# Fitting a nanobody around a proline on a NifU family protein

A proline, its side chain looped back onto its own backbone, is the landmark of this binding site. It belongs to the target, a SUF system FeS assembly protein of the NifU family. The binder was a nanobody, and a script tried changes to it, each time on the best design so far. All structures and outcomes here were estimated by computation, and none has been measured.

Target sequence: MDMYQENILDHYKHPRNKGKIEGADFQHREPNPLCGDVVEIYVKMADGKVVDLKWEGSGCAISQASASILYENLLGKTEDELNVLNVEKVLELLQTEVNPARMKCATLGLVALQKALQGQK

Starting nanobody: EVQLVESGGGLVQPGGSLTLSCAASGFSISNFNLAWYRQAPGKKRELVAGIDYEGEPLYMDSVKGRFTISRDNAKNSVYLQMNSLRAEDTAVYYCAAGRQRDGEPEDYWGQGTLVTVSS

Predicted complex (target, then binder):
């Protein structure tokens, strides 16, 4: 089934929340060195919740669309809610099978978020 | 010649255990992500577990705590330890390896090994 291509293409061509945040509370740039993809996430927190989220990136459609899909659902979330996000949730949001070659690409946005939360305390 | 050959499938009672092995030949798995997929009759093939080239595993919720993926680069092999098996784990299990090479996806698939969980 090619349903993921329509959703993937939409988020690739029309990424949500793309941009940067000056003075973000959490920030991390995560490259995928084997294929050259990159995602950089910026998160601003207030009262224990995400109040602003932006990201920049380049790379294949799956890496960029998965970041767009994942990140658009995070406004208003608490840090605890962010910390329970996992690979299965990302794959559910993509609504498609991800081949082994694209597994790293598909999870790049999740890894960027996880490392941002771990490294900016 | 590139091959992935699964072994270790069979018939097992609910609550039992099996270890699946996948031996690669014709290439080194060192720079590949590895995964096990399964396909039950009449269902779409689904990811079960993966392990990236750095050794970081991932699991679908349906198998977390019961299945363990591992890789042994020296033996050019990937394994799936399956414990506490249930009838819904019945499927053909496929080993797969993939990487991107110069921007091109490169994926290899095994032929599958049948696991039947039945009383």

Residues are numbered sequentially along each chain, without an antibody numbering scheme.

In the starting model, the target's proline, P100, lay against the binder's Y37, A96 and W109. Binder L58 rested on target V87 and M103, while binder D52 and E54 formed salt bridges with target K104.

## 1. A96K

With A96K, the predicted association with the target deteriorated sharply. Binder A96, at the base of CDR3, had sat against target P100, and the lysine variant could not be placed reliably. A long, charged side chain probably fit poorly beside that nonpolar ring.

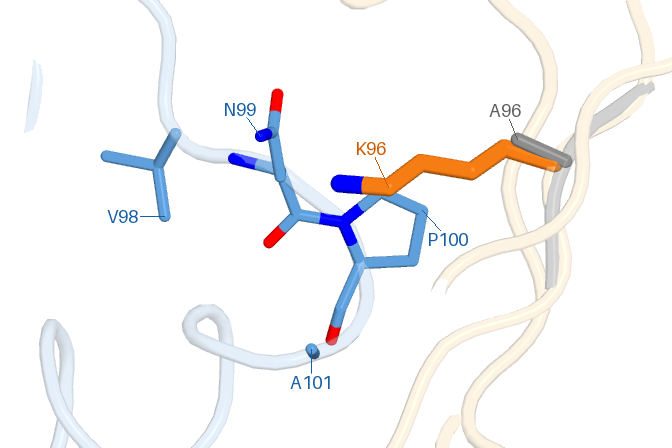
A96K laid onto the earlier pose near target V98, N99, P100 and A101, with the old side chain gray, the new one orange and the target's residues blue. Each close-up shows one of several predicted models, with close polar atoms joined by dashes; a bond that most other predictions lack is treated as absent in the text.

## 2. L58I+G98N+D107G

The binder bearing L58I+G98N+D107G was predicted to fall far short of the best design so far, and its position was uncertain. In CDR3, D107 had hydrogen-bonded to the backbone of target A101, and G98 had grazed target P100 and A101. Removing one side chain or adding the other could have hurt, but neither effect was separated from the CDR2 change, L58I.

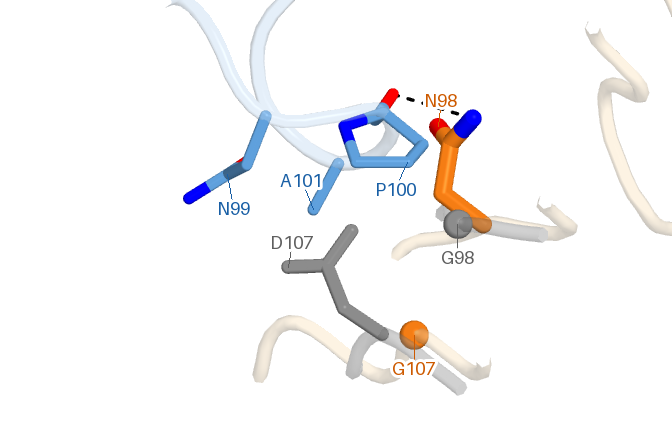
G98N and D107G beside target N99, P100 and A101.

## 3. L58I

There was reason to expect that L58I alone made binding neither stronger nor weaker. Isoleucine, similarly sized and hydrophobic, kept leucine's contacts with target V87 and M103. Binder E54 lost its salt bridge to target K104, while binder D52 and M60 gained contact with target K104 and V87, respectively. The change was not kept.

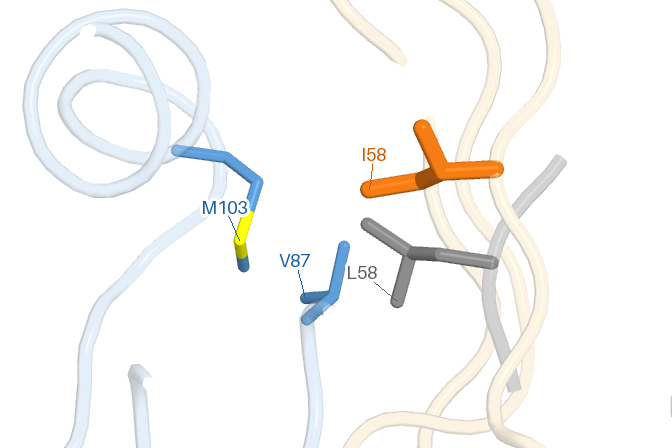
L58I beside target V87 and M103.

## 4. L58F+A97W+P105I

For L58F+A97W+P105I, the computed binding outlook was strongly negative. The binder's A97 had only brushed target P100, as its P105 had brushed target A101 and R102. The new aromatic rings may have crowded the interface or the nanobody itself, but no dependable arrangement emerged to show which change mattered.

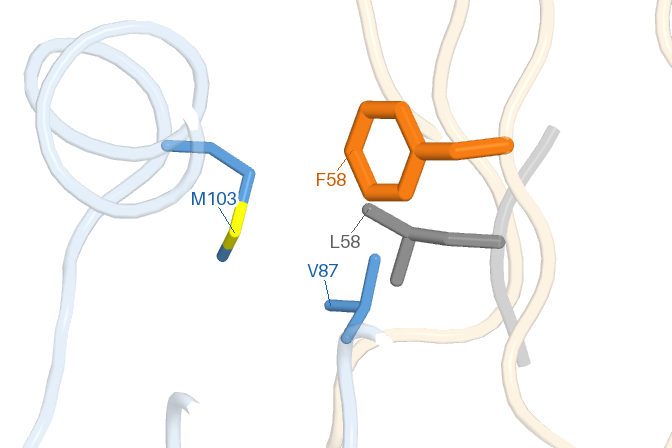
L58F beside target V87 and M103.

## 5. G98M

Adding G98M to the binder was expected to make binding much weaker. The glycine had lain just within reach of target P100 and A101, and with methionine the model found no convincing placement. This stretch of CDR3 may need glycine's small size or its backbone freedom.

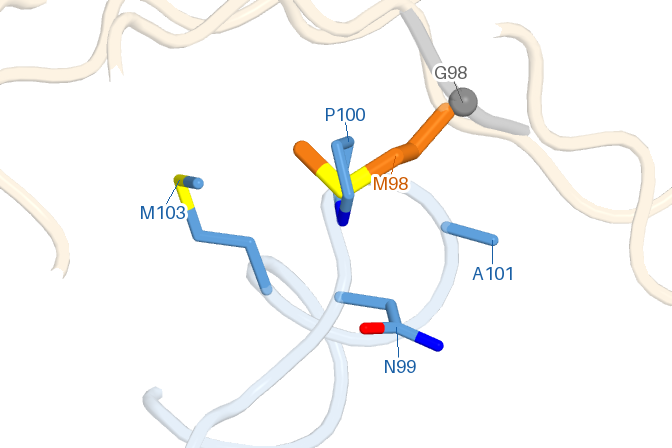
G98M laid onto the earlier pose near target N99, P100, A101 and M103.

## 6. D52Y+A96M+P105V

With D52Y+A96M+P105V, the modelled association deteriorated. Tyrosine removed a charge that had paired with target K104, methionine added bulk beside target P100, and valine replaced a rigid CDR3 proline. The resulting complex was too uncertain to tell these effects apart.

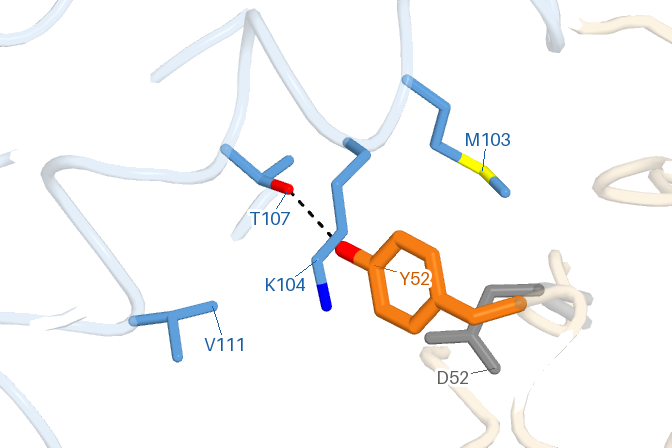
D52Y with target M103, K104, T107 and V111.

## 7. D52R

The binder bearing D52R greatly underperformed the best design so far in the prediction, with no trustworthy bound position. D52, in CDR2, had formed a salt bridge with target K104, so arginine presumably turned attraction into repulsion while also demanding more room.

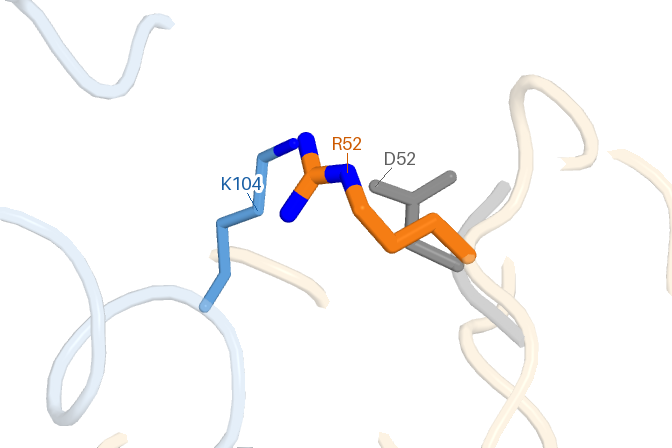
D52R laid onto the earlier pose beside target K104.

## 8. L58D

There was reason to expect that L58D made binding much weaker. Leucine had covered target V87 and M103, and the aspartate variant had no reliable placement. Since isoleucine was tolerated, the likely problem was putting a charge against hydrophobic side chains that could not replace its lost water.

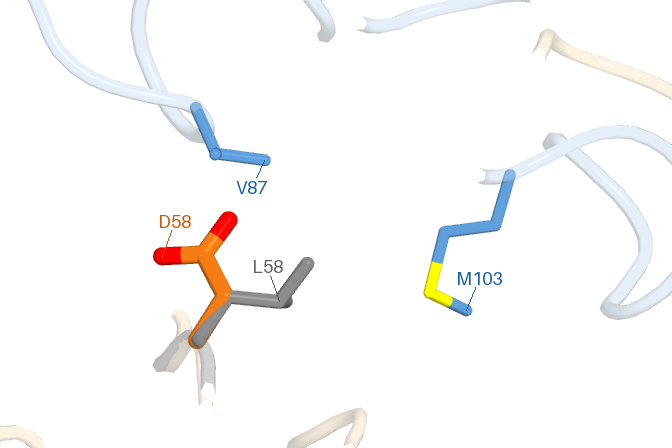
L58D laid onto the earlier pose beside target V87 and M103.

## 9. Y53F+A96I+G98I

The predicted binding outlook for Y53F+A96I+G98I was very poor. Binder Y53, which had touched target L34, lost its hydroxyl, and branched side chains replaced the small residues near target P100. Crowding at the proline was plausible, though the changes came together and their new contacts could not be established.

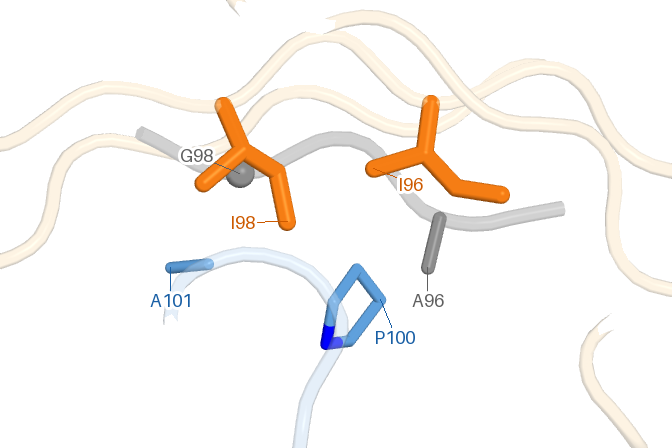
G98I and A96I beside target P100 and A101.

## 10. G98A

Adding G98A was predicted to weaken binding. Even a methyl group where glycine had skimmed target P100 and A101 left the binder's position in doubt. The penalty was smaller than for methionine, consistent with a tight space. The starting nanobody remained the best design so far.

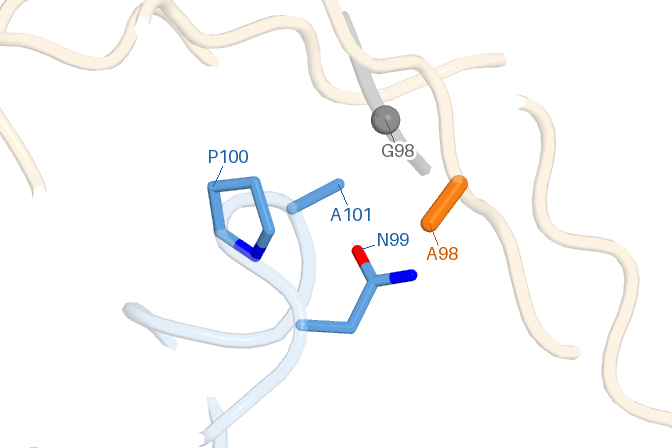
G98A beside target N99, P100 and A101.

## 11. D107N

With D107N, the predicted association improved greatly. Asparagine kept the hydrogen bond to the backbone of target A101 but leaned against target N99 instead of A101. Elsewhere, binder N33 gained contact with target M103 and binder Y53 hydrogen-bonded to the backbone of target L34, while binder Q100 drew back from target C35.

A neutral amide is generally cheaper to bury than a carboxylate, which may explain why it suited these uncharged neighbors. D107N was carried forward.

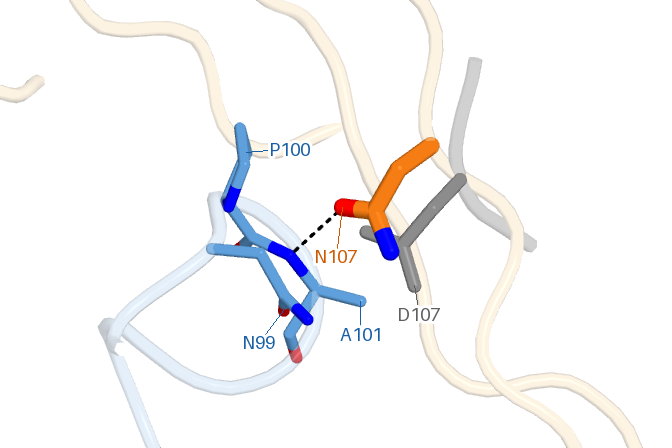
D107N beside target N99, P100 and A101.

## 12. Q100Y

The binder bearing Q100Y was predicted to underperform the best design so far. The CDR3 glutamine had only skirted target C35, A101 and R102, whereas tyrosine pressed against C35 and R102 and hydrogen-bonded to the latter. Those local gains did not explain the decline, although binder Y53 did lose its hydrogen bond to target L34.

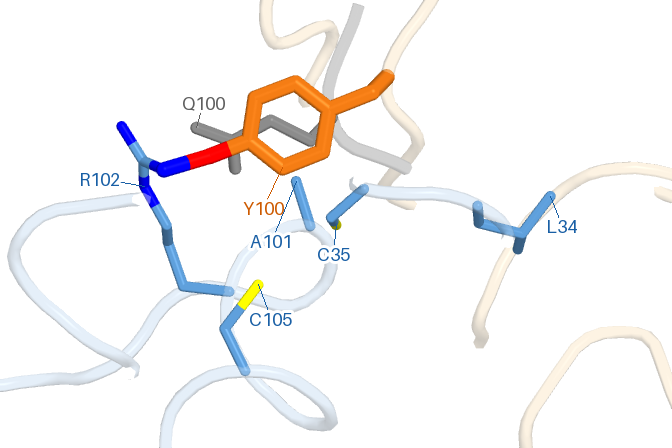
Q100Y among target L34, C35, A101, R102 and C105.

## 13. R99L+Q100Y+P105D

There was reason to expect that R99L+Q100Y+P105D made binding stronger. Binder Y100 now spread across target C35, C60, A101 and R102. Where proline had made only glancing contact, binder D105 settled against target A101 and R102, formed a salt bridge with that arginine and hydrogen-bonded to target N99. Binder L99, like the arginine it replaced, hardly reached target A101.

Because Q100Y alone had been unfavorable, the gain apparently depended on one or both of its companions. The new salt bridge was an appealing explanation, but no variant isolated it. All three changes were carried forward alongside D107N.

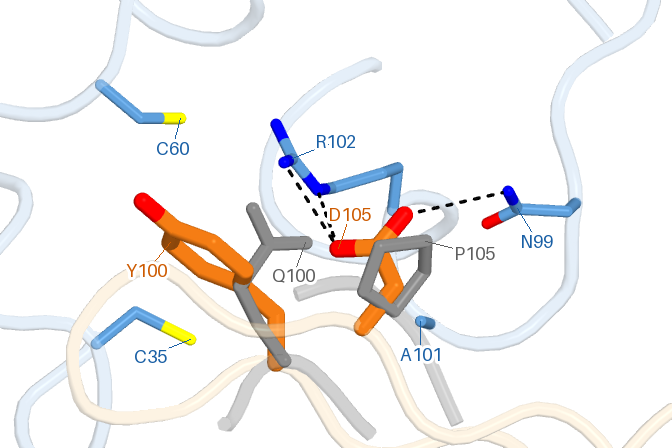
Q100Y and P105D with target C35, C60, N99, A101 and R102.

## 14. E106I

For E106I, the computed binding outlook was strongly negative. The glutamate had scarcely met target A101, and the variant could not be positioned with confidence, so the contacts did not explain the result. An effect on the shape of CDR3 was one possibility.

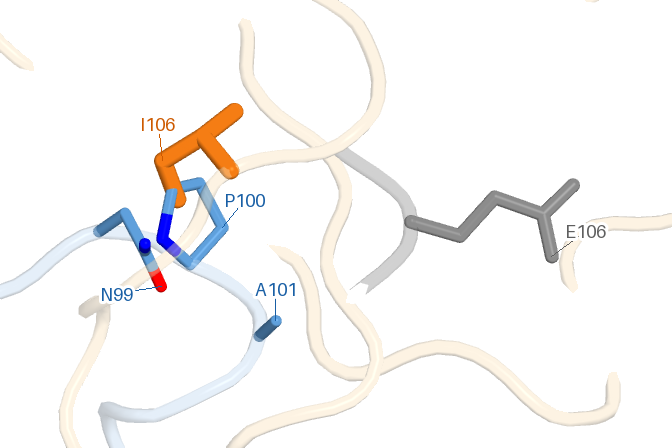
E106I laid onto the earlier pose near target N99, P100 and A101.

## 15. Y53I+L99M+Y100E

Adding Y53I+L99M+Y100E was expected to weaken binding. Binder Y53 had touched target L34 and K104 and hydrogen-bonded to target N32 and the L34 backbone; isoleucine kept only the nonpolar contact with L34. Binder E100 retained target R102 but gave up C35, C60 and A101, while binder M99 stayed peripheral.

Binder N31 also lost contact with target L34, and binder E54 lost its salt bridge. The tyrosines probably supplied coverage that their smaller replacements could not.

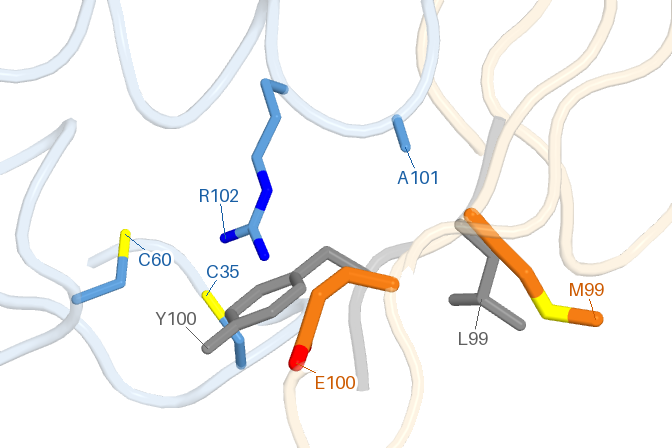
Y100E and L99M with target C35, C60, A101 and R102.

## 16. Y100Q+D105P+N107D

With Y100Q+D105P+N107D, the modelled association deteriorated greatly. Binder Q100 touched target C35 and C105 in place of tyrosine's broader patch. Proline still met target R102, but without the salt bridge or the hydrogen bond to target N99. Binder D107 kept the backbone bond to target A101.

This variant was the starting nanobody plus R99L, so that change alone could not account for the earlier gains.

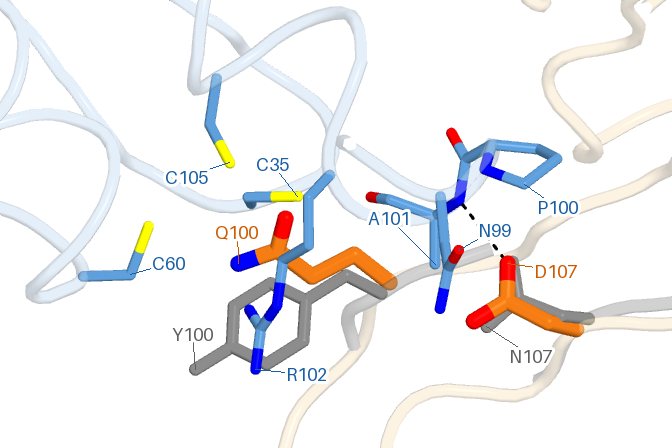
Y100Q and N107D with target C35, C60, N99, A101, R102 and C105.

## 17. A35D+L58Y+D105W

The binder bearing A35D+L58Y+D105W fell far below the best design so far in the prediction, and no credible complex emerged. A35D put a charge in CDR1 near target M103, L58Y enlarged the side chain facing target V87 and M103, and D105W removed the acidic partner of target R102. Any of them could have contributed.

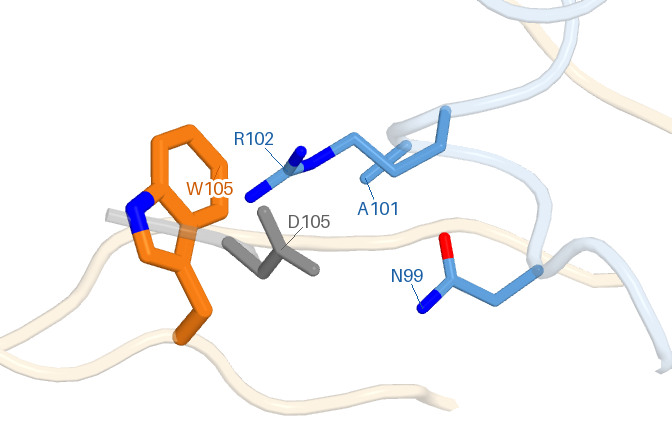
D105W laid onto the earlier pose near target N99, A101 and R102.

## What this target wants from a binder

The best design overall came from step 13 and carried R99L+Q100Y+P105D+D107N. It was predicted to bind far better than the start, with moderate confidence in the modelled interface.

Final nanobody: EVQLVESGGGLVQPGGSLTLSCAASGFSISNFNLAWYRQAPGKKRELVAGIDYEGEPLYMDSVKGRFTISRDNAKNSVYLQMNSLRAEDTAVYYCAAGLYRDGEDENYWGQGTLVTVSS

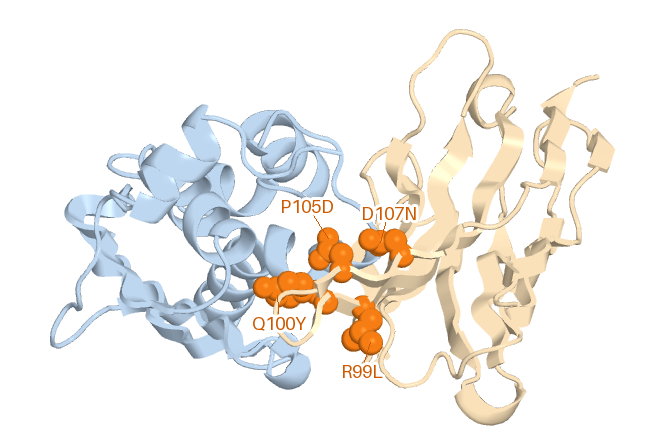
The whole final complex, with the target pale blue, the binder pale orange and the side chains that differ from the start as orange spheres.

Around target P100, the predictions favored the binder's aromatic Y37 and W109, which were never varied, together with a small alanine at 96 and glycine at 98. At binder position 107, they preferred neutral asparagine to aspartate for bonding to the backbone of target A101.

Target V87 and M103 suited leucine or isoleucine at binder position 58. The target's positive charges were best met by acids, with binder D52 and E54 facing K104 and binder D105 facing R102. Tyrosines at binder positions 53 and 100 covered the region around target L34, C35 and C60. Support for binder Y53, Y100 and D105 came only from combined changes, and Y100 was favored only alongside L99 and D105.

The predictions argued against lysine at binder position 96, even a small side chain at 98, an acid at 58 and a reversed charge at 52. They also favored keeping the binder's glutamate at 106 over isoleucine, however little of the target it touched.